# Mutations in a helical minibinder against a YdaT domain protein

The target was a bacterial toxin YdaT domain-containing protein from Betaproteobacteria. The site lay along a helical stretch near its C-terminus, where hydrophobic side chains and glycines are interspersed with serines and charged residues.

Target sequence: MRNTSQKTLIGLLREAVNEWRRNERWSRETVVDEIVRVHHARGYDRLTGIDFNPPSHDAFARMKANADKLFRWLDDDSKDSNLLPANFIPSVLAALPLDLRCRFLIDLLDPVGLTVSVLECHPGPAGMLSAHLSLLKEAGEANVAMGEVVGEMNRDRLLAARKEIDESVLAHQAARQAIDAALSTVKG

Starting minibinder, 88 residues: SPESRDVGRLIARAAKVLSWLQKYLKRFKKAEKQGVKNQRDAGDPKMLKAVKKYFKALKAQFRSNIRLVAGILTALIQLKARIDAADQ

Structure prediction before any mutation:
């Protein structure tokens, strides 16, 4: 039975892009055109110096050339001399739907002991309610883990309680960031 | 409408948090039974009293938080119904 299967960064990113294509029922050309659009809209072309074929008279040829280029960058199985530039990764991430972006990052970071969560800092009352609900959930988990230690102290319960306390600290930090964001929007 | 969708997402989150808090309370009650039994078996009446008080206070806090989230969920459902009616 396979316990873990580690893949390259480029392989994980290719899987996320291909799942996006399947979900949208898009061609290779369409998904790459969207990534390029986001790259330019965010100014990442100027920031990174990574550019794509200039606007041309033949939009289909441009889209095809860009698609060939990006999918060759994402193919790390056959050659290692034409791989995705590291500075293009943020452009692909910014274009990906949020759920696929998170899955890629989780899969990338799990082998090194990290995970990610989505920042949901909306300024205003809805954002504050969302942050408070998250605090209540995480504080509840921490409290039950501590109660289990008080009920019967053993190594497994102590380790679980430490983990839940650490997660509660992260939830408090996220709530503090939500408060800071809201402070920038209120008068006085 | 965007407003209706935003409230709908909050309803889903509040409902999920309520479900988790109810499960946490059940687990906490199991931890209470174990802790009280262990202290009763150890024969230390001051520690037994302290452990009972500890679990009683935290169960009350769990119940208070459950009531809070249930109230929030009810208010959000009523708000969404009003938004959806106005969108007609």
């Amino acid at each position: 039975m396979r316990n873990t299967s580690q893949k390259t960064l480029i392989g994980l990113l290719r899987e996320a892009v291909n799942e996006w294509r399947r979900n949208e029922r898009w061609s290779r050309e369409t998904v790459v055109d969207e990534i390029v659009r986001v790259h330019h809209a965010r100014g990442y072309d100027r920031l990174t110096g990574i550019d794509f074929n200039p606007p041309s008279h033949d939009a289909f040829a441009r889209m095809k050339a860009n698609a060939d280029k990006l999918f060759r960058w994402l193919d790390d199985d056959s050659k290692d001399s034409n791989l995705l530039p590291a500075n293009f990764i943020p452009s692909v991430l910014a274009a990906l739907p949020l759920d696929l972006r998170c899955r890629f990052l989780i899969d990338l970071l799990d082998p090194v002991g990290l995970t990610v969560s989505v920042l949901e800092c909306h300024p205003g009352p809805a954002g504050m309610l969302s942050a408070h609900l998250s605090l209540l959930k995480e504080a509840g988990e921490a409290n039950v883990a501590m109660g289990e230690v008080v009920g019967e102290m053993n190594r497994d319960r102590l380790l679980a309680a430490r983990k839940e306390i650490d997660e509660s600290v992260l939830a408090h930090q996220a709530a503090r960031q939500a408060i800071d964001a809201a402070l920038s929007t209120v008068k006085g | 409408s965007p407003e209706s969708r935003d409230v709908g997402r909050l309803i889903a989150r509040a409902a999920k948090v309520l479900s988790w808090l109810q499960k946490y309370l059940k687990r906490f009650k199991k931890a209470e039974k174990q802790g009280v039994k262990n202290q009763r078996d150890a024969g230390d009446p001051k520690m037994l009293k302290a452990v009972k008080k500890y679990f009683k206070a935290l169960k009350a806090q769990f119940r208070s938080n459950i009531r809070l989230v249930a109230g929030i969920l009810t208010a959000l459902i009523q708000l969404k119904a009003r938004i959806d009616a106005a969108d007609q």

All structures and binding effects described here were computed, and none was measured in an experiment.

In the starting model, two binder helices followed the site. Helix 1 ran from the target's Glu120 and Ala126 to its Glu152 and Arg157, making both polar and nonpolar contacts. Helix 2 returned alongside it and presented mostly hydrophobic side chains to the target between Val150 and Leu129. Each candidate was made from the best design so far and compared with it.

## L10Y

Replacing Leu10 in binder helix 1 with tyrosine left predicted affinity about the same. The leucine had rested against the target's Ala126 and Ser130. Tyrosine offers those small residues a larger, partly polar side chain, but the candidate could not be placed reliably on the target, so its contacts were unknown. The starting design was kept.

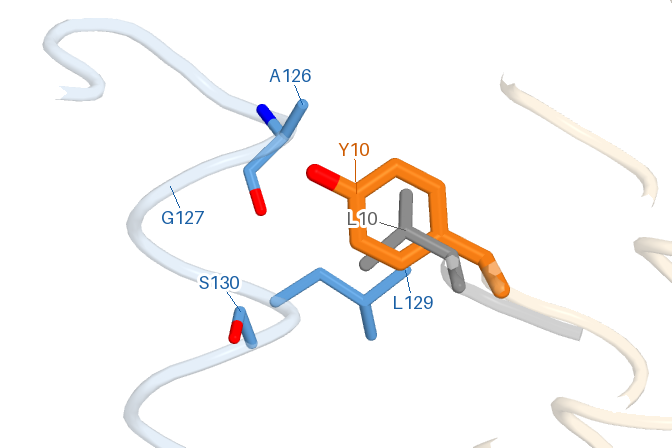
L10Y near target Ala126, Leu129 and Ser130, with the old side chain in gray, the new one in orange and target residues in blue. In every panel, a dashed line is a polar contact in that particular model; some don't hold up in repeat predictions, and the text doesn't count them.

## F55Y and L76P

The helix 2 mutations F55Y and L76P together had a neutral predicted effect. The binder's Phe55 had covered target Gly147 and Val150, while its Leu76 met target Leu129 at the other end of the site. Tyrosine adds a hydroxyl to the ring, and proline tends to disrupt a helix. With no dependable model of the new complex, the contacts could not explain why the pair made so little difference. Neither mutation was carried forward.

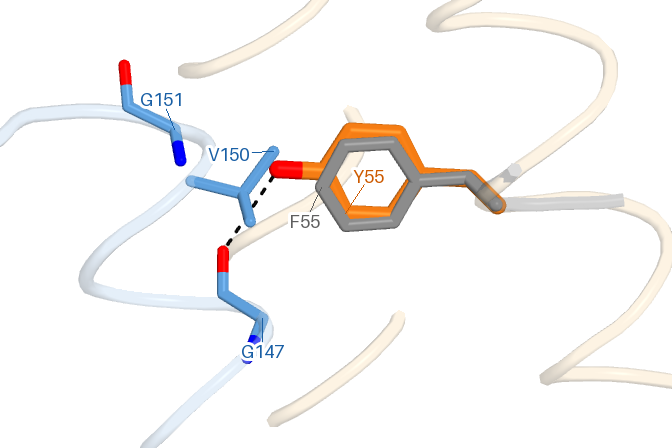
F55Y beside target Gly147, Val150 and Gly151.

## R13Q

With R13Q in helix 1, the modelled interaction was essentially unchanged in strength. The binder's Arg13 had formed a salt bridge with target Glu120, hydrogen-bonded to Ser130 and Ser134, and leaned on Leu133. Glutamine gave up the salt bridge but kept the other contacts, and it added packing against Ser130 and a hydrogen bond to that residue's backbone. The gains and the loss may have roughly cancelled. The starting design remained the best design so far.

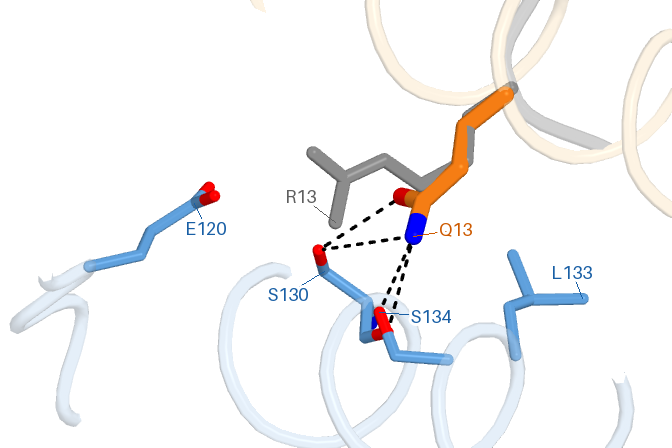
R13Q among target Glu120, Ser130, Leu133 and Ser134.

## F28A

Predicted affinity increased greatly when Phe28 in binder helix 1 became alanine. The ring had lain against target Val144 and Gly147, whereas the alanine only grazed Val144. Elsewhere, the binder's Tyr24 gained a hydrogen bond to the backbone of target Lys137, and its Phe55 reached target Gly151. Packing was lost between binder Phe62 and target Asn143, and between binder Asn65 and target Leu136.

One plausible reading is that the phenylalanine was too bulky for this spot, and that removing it let neighbouring residues settle against the target helix. A side chain can touch the target and still hinder the overall fit. F28A was carried forward.

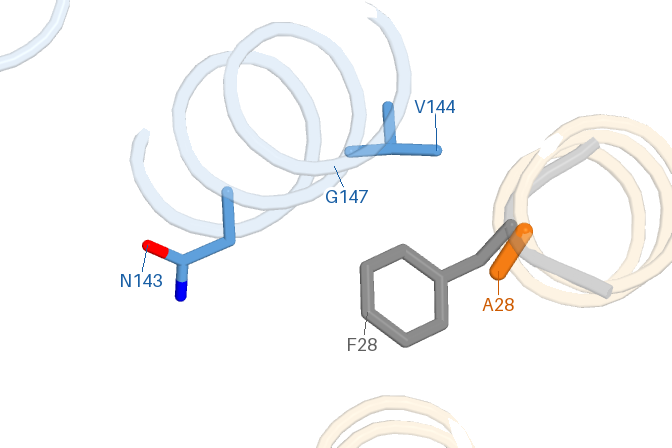
F28A opposite target Asn143, Val144 and Gly147.

## Y24L

Y24L, made in helix 1 of the F28A design, caused the modelled interface to deteriorate sharply. The binder's Tyr24 had spread over target Gly140, Glu141 and Val144 while hydrogen-bonding to Glu141 and the backbone of Lys137. Leucine has neither a flat ring nor a hydroxyl, which probably accounted for the loss, although this candidate's placement was too uncertain to show what the leucine did. Tyrosine was retained.

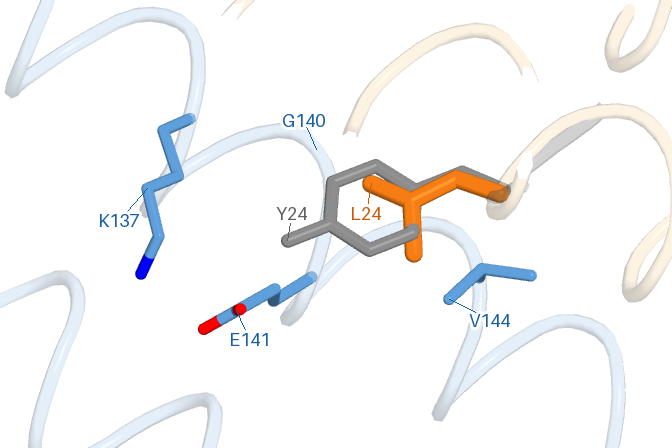
Y24L with target Lys137, Gly140, Glu141 and Val144.

## V17Y

The predicted effect of V17Y in helix 1 was strongly negative. The binder's Val17 had fitted against target Leu133 and Lys137, a setting that suits a compact hydrophobic residue because much of a lysine side chain is nonpolar. Tyrosine may have been too large for the space, but no reliable bound arrangement emerged to confirm a clash. The mutation was dropped.

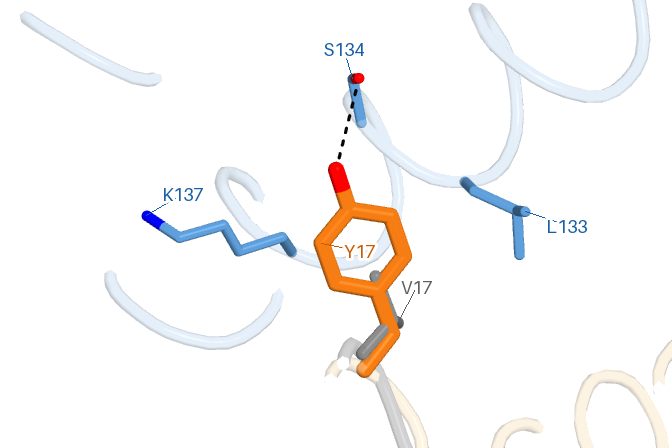
V17Y next to target Leu133, Ser134 and Lys137.

## R13Q on the F28A background

R13Q, this time made with Ala28 in the binder, was expected to enhance affinity. In this background the binder's Arg13 still paired with target Glu120, bonded to Ser130 and touched Leu133, but it lacked the hydrogen bond to Ser134. Glutamine bonded to both serines and to the Ser130 backbone, and it lay against Ser130 and Leu133.

The Ser134 bond was therefore a gain here, whereas in the starting design it had merely been preserved. That difference may have tipped the balance against the salt bridge, and it suggests why a neutral mutation can deserve another look after the interface changes. The best design so far now carried R13Q and F28A.

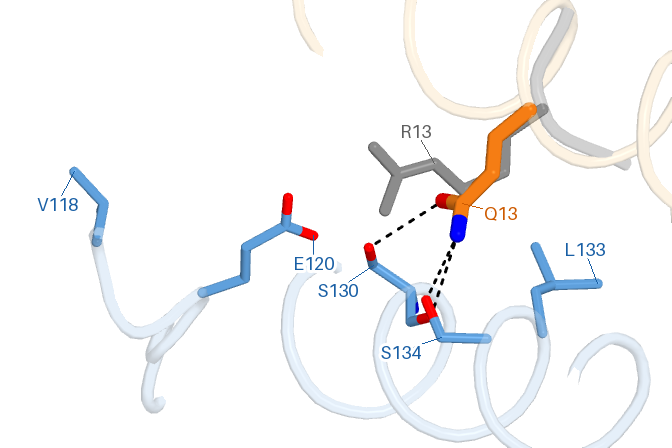
R13Q near target Val118, Glu120, Ser130, Leu133 and Ser134.

## W20T

The modelled interaction got weaker with W20T in helix 1. The binder's Trp20 had lain along target Lys137, and threonine scarcely reached that residue. A broad indole ring can cover the hydrocarbon portion of a lysine, so the shorter side chain probably left useful surface unburied. Tryptophan stayed.

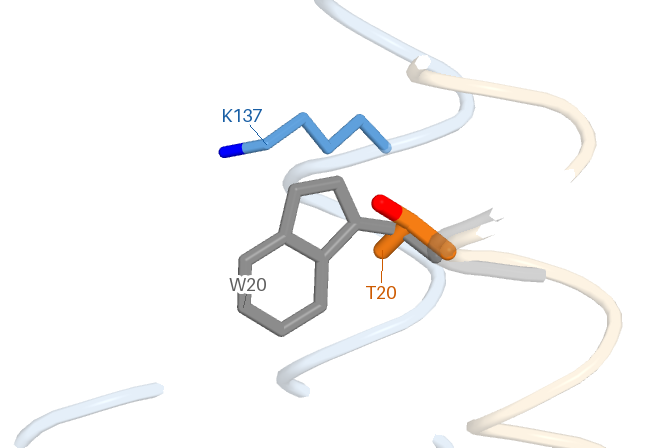
W20T beside target Lys137.

## A28P and Y54A

Combining A28P in helix 1 with Y54A in helix 2 produced a large decrease in predicted affinity. The binder's Ala28 had made only glancing contact with target Val144, while its Tyr54 covered target Gly147 and Val150. Proline could have distorted helix 1, and alanine could have removed useful aromatic packing. The new complex was not modelled with confidence, and neither mutation was tried alone, so the loss could not be assigned to either. Both were discarded.

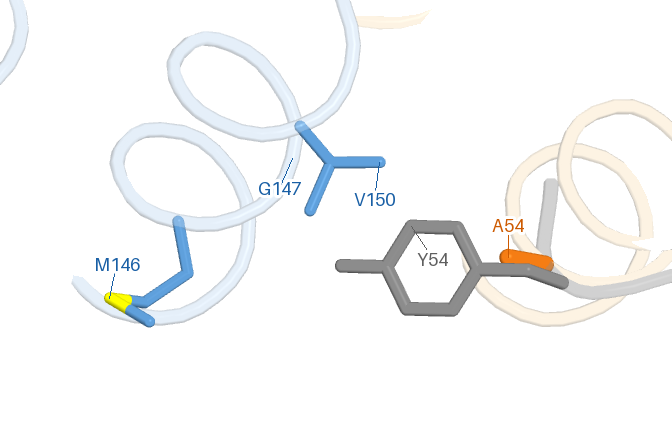
Y54A near target Met146, Gly147 and Val150.

## Y24L on the R13Q and F28A background

Y24L was tried again, now with Gln13 in the binder, and was expected to reduce affinity substantially. This time the contacts could be examined. Leucine still touched target Gly140 and Glu141, but it lost the packing against Val144 and the hydrogen bonds to Glu141 and the Lys137 backbone. The salt bridge from binder Arg27 to target Glu141 also disappeared.

The binder's Trp20 picked up packing and a hydrogen bond with that glutamate, evidently too little to compensate. Hydrophobic character alone appeared insufficient at position 24, and the candidate was set aside.

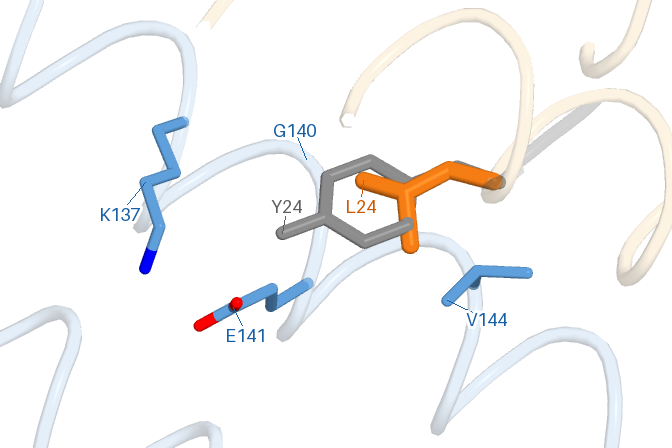
Y24L facing target Lys137, Gly140, Glu141 and Val144.

## Y24D

Aspartate at the same binder position, Y24D, made the modelled interaction much weaker. It kept contact with target Val144 but lost the tyrosine's other interactions and put a negative charge close to target Glu141. Binder Trp20 again gained contact with that glutamate. Charge repulsion probably added to the penalty, but since uncharged leucine also fared badly, the likelier common cause was the loss of tyrosine's combined packing and hydrogen bonding. The best design so far was unchanged.

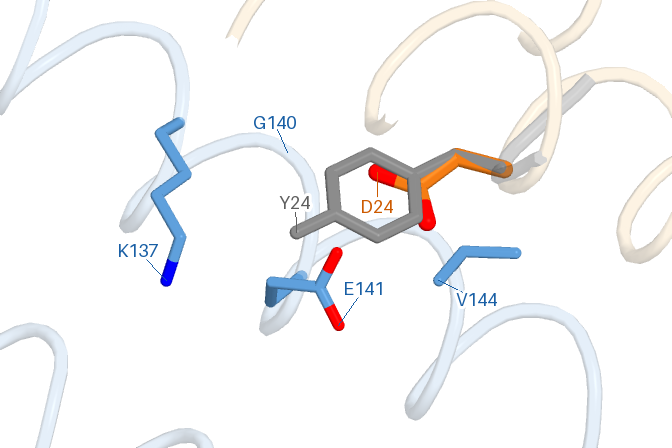
Y24D alongside target Lys137, Gly140, Glu141 and Val144.

## L58Y

Predicted affinity decreased steeply with L58Y in helix 2. The binder's Leu58 had only brushed target Asn143 and Gly147, so lost contacts alone offered little explanation. The larger tyrosine may have crowded the interface or disturbed the packing between the binder's own helices, but the candidate's position on the target was too uncertain to tell. Leucine was kept.

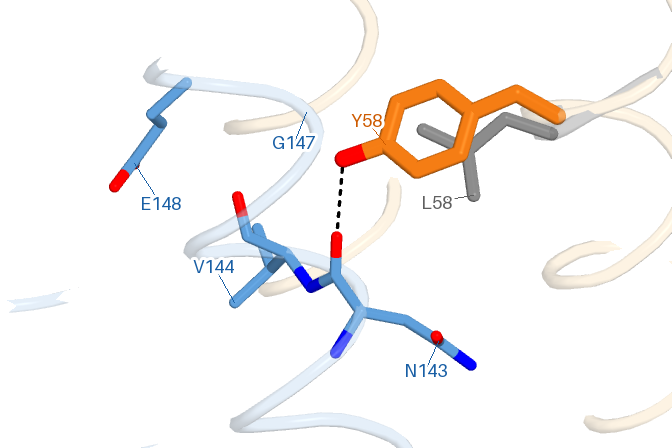
L58Y near target Asn143, Val144, Gly147 and Glu148.

## D6Q and N65D

When D6Q in helix 1 and N65D in helix 2 were introduced together, the modelled interface improved. The binder's Asp6 had made no consistent contact with the target, whereas the longer, neutral glutamine reached target Ala126. At binder position 65, asparagine and aspartate both made only marginal contact with target Leu136.

The added packing was the visible change, but the pair also moved a negative charge from one helix to the other, and no candidate separated their contributions. Both mutations joined R13Q and F28A in the best design so far.

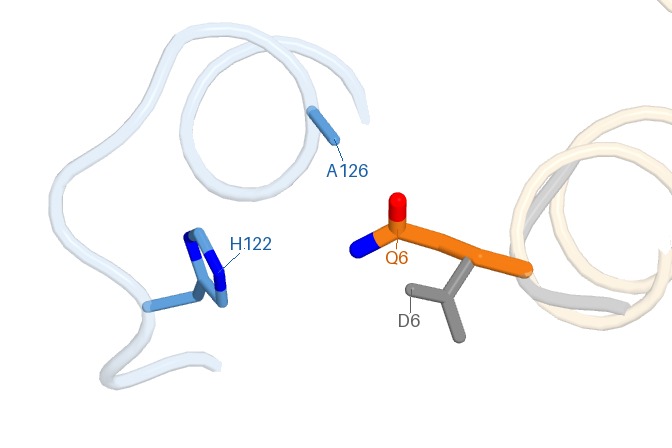
D6Q near target His122 and Ala126, with the old binder superimposed on the new pose.

## Q6L and L21I

The helix 1 pair Q6L and L21I brought no appreciable change in predicted affinity. Leucine at binder position 6 met target Ala126 as glutamine had, and isoleucine at position 21 skimmed target Leu136 just as leucine had. The similar contacts were consistent with the outcome and hinted that position 6 did not depend on an amide, although offsetting effects could not be excluded. Neither mutation was adopted.

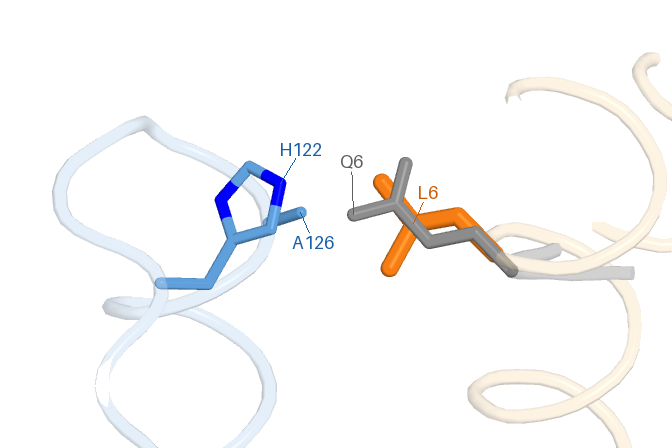
Q6L beside target His122 and Ala126.

## F55S

F55S in helix 2 had a negative predicted effect. The binder's Phe55 had covered target Gly147, Val150 and Gly151, and serine made no lasting contact with the target. Glycines leave a shallow, exposed stretch of helix that an aromatic ring can lie against, and a small polar side chain probably could not span the gap. Phenylalanine remained in place.

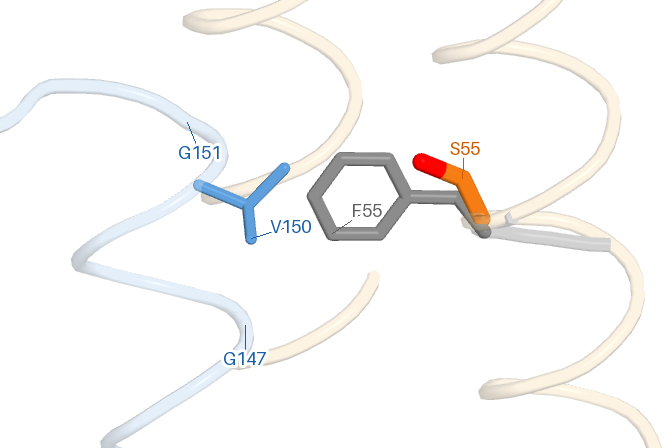
F55S opposite target Gly147, Val150 and Gly151.

## F62G

The modelled interface deteriorated markedly with F62G in helix 2. The binder's Phe62 had sat against target Gly140 and Val144, and glycine kept neither contact. The hydrogen bond from binder Tyr24 to the backbone of target Lys137 was lost too. Binder Leu58, Leu68 and Ile72 gained contacts with target Asn143, Leu136 and Leu133, respectively.

These changes suggested that the binder had shifted without making up for the missing ring. Glycine's flexibility may also have destabilized the helix. The candidate was not carried forward.

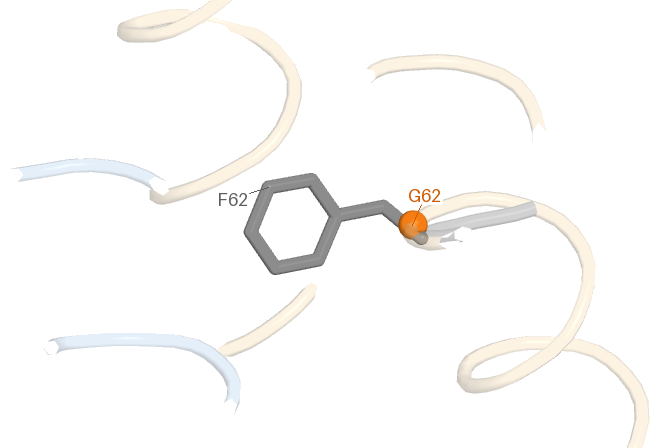
F62G with the old binder superimposed on the new pose and no target residue near enough to be shown.

## N38T

Predicted affinity held roughly steady with N38T in helix 1. The binder's Asn38 had hydrogen-bonded to the backbone of target Gly151, which threonine touched only lightly. The bond lay at the edge of the site, where water could plausibly replace it, and it seemed to contribute little. The best design so far kept asparagine.

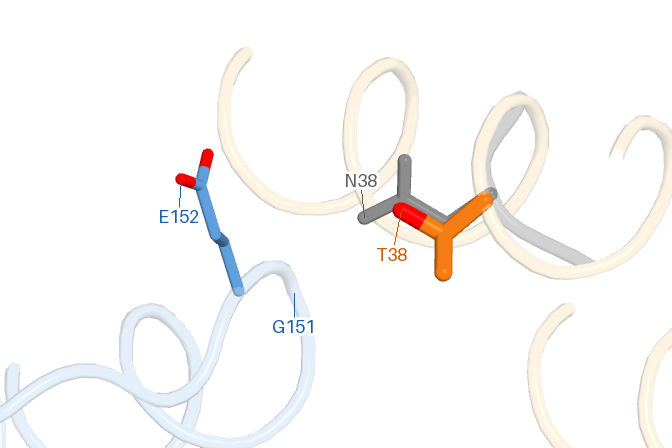
N38T next to target Gly151 and Glu152.

## R27M

R27M in helix 1 was expected to reduce affinity. The binder's Arg27 had formed salt bridges with target Glu141 and Glu148 while resting against Val144 between them. Methionine preserved the valine contact but could not pair with either glutamate, which pointed to the positive charge as the useful feature that was lost. Arginine was retained.

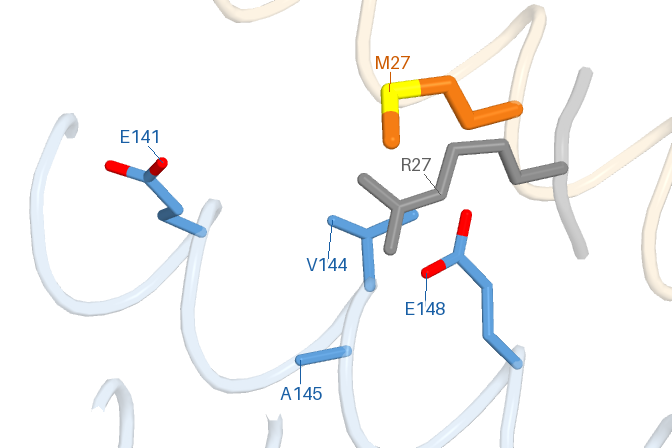
R27M among target Glu141, Val144, Ala145 and Glu148.

## The final design

The best design overall carried D6Q, R13Q, F28A and N65D. Its predicted affinity was much higher than that of the starting design, and its interface was modelled with confidence.

Final sequence: SPESRQVGRLIAQAAKVLSWLQKYLKRAKKAEKQGVKNQRDAGDPKMLKAVKKYFKALKAQFRSDIRLVAGILTALIQLKARIDAADQ

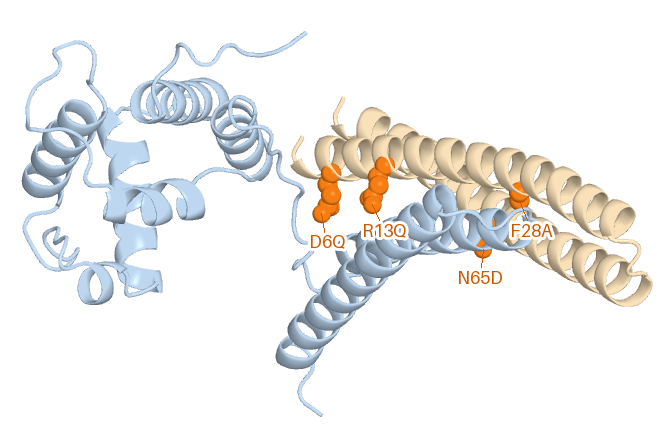
The final complex, with the target in pale blue, the binder in pale orange and the side chains changed by D6Q, R13Q, F28A and N65D as orange spheres.

## What this target wants from a binder

The predictions favored aromatic side chains over the target's glycine-rich face from Gly140 to Gly151. Binder Tyr24 supplied both a ring and hydrogen bonds, and neither leucine nor aspartate could replace it. Binder Phe62 and Phe55 covered the same face from helix 2. Tyr54 lay there too, although its contribution was never isolated. Among these large residues, alanine was strongly preferred to phenylalanine at binder position 28.

Along helix 1, the models favored a compact valine at position 17 against target Leu133 and Lys137, a broad tryptophan at 20 over Lys137, and a positive arginine at 27 between target Glu141 and Glu148. Once Ala28 was present, glutamine at 13 suited the target's Ser130 and Ser134. Binder Gln6 and Asp65 were favored as a pair, while position 38 tolerated the loss of its hydrogen bond.

The predictions argued against enlarging binder positions 17 or 58 to tyrosine, replacing the rings at 20, 24, 55 or 62 with smaller side chains, and removing the charge at 27. They also disfavored A28P combined with Y54A. Overall, they pointed to a binder that lies close along the target helix, with rings over its glycines, matched polar groups alongside and no excess bulk in between.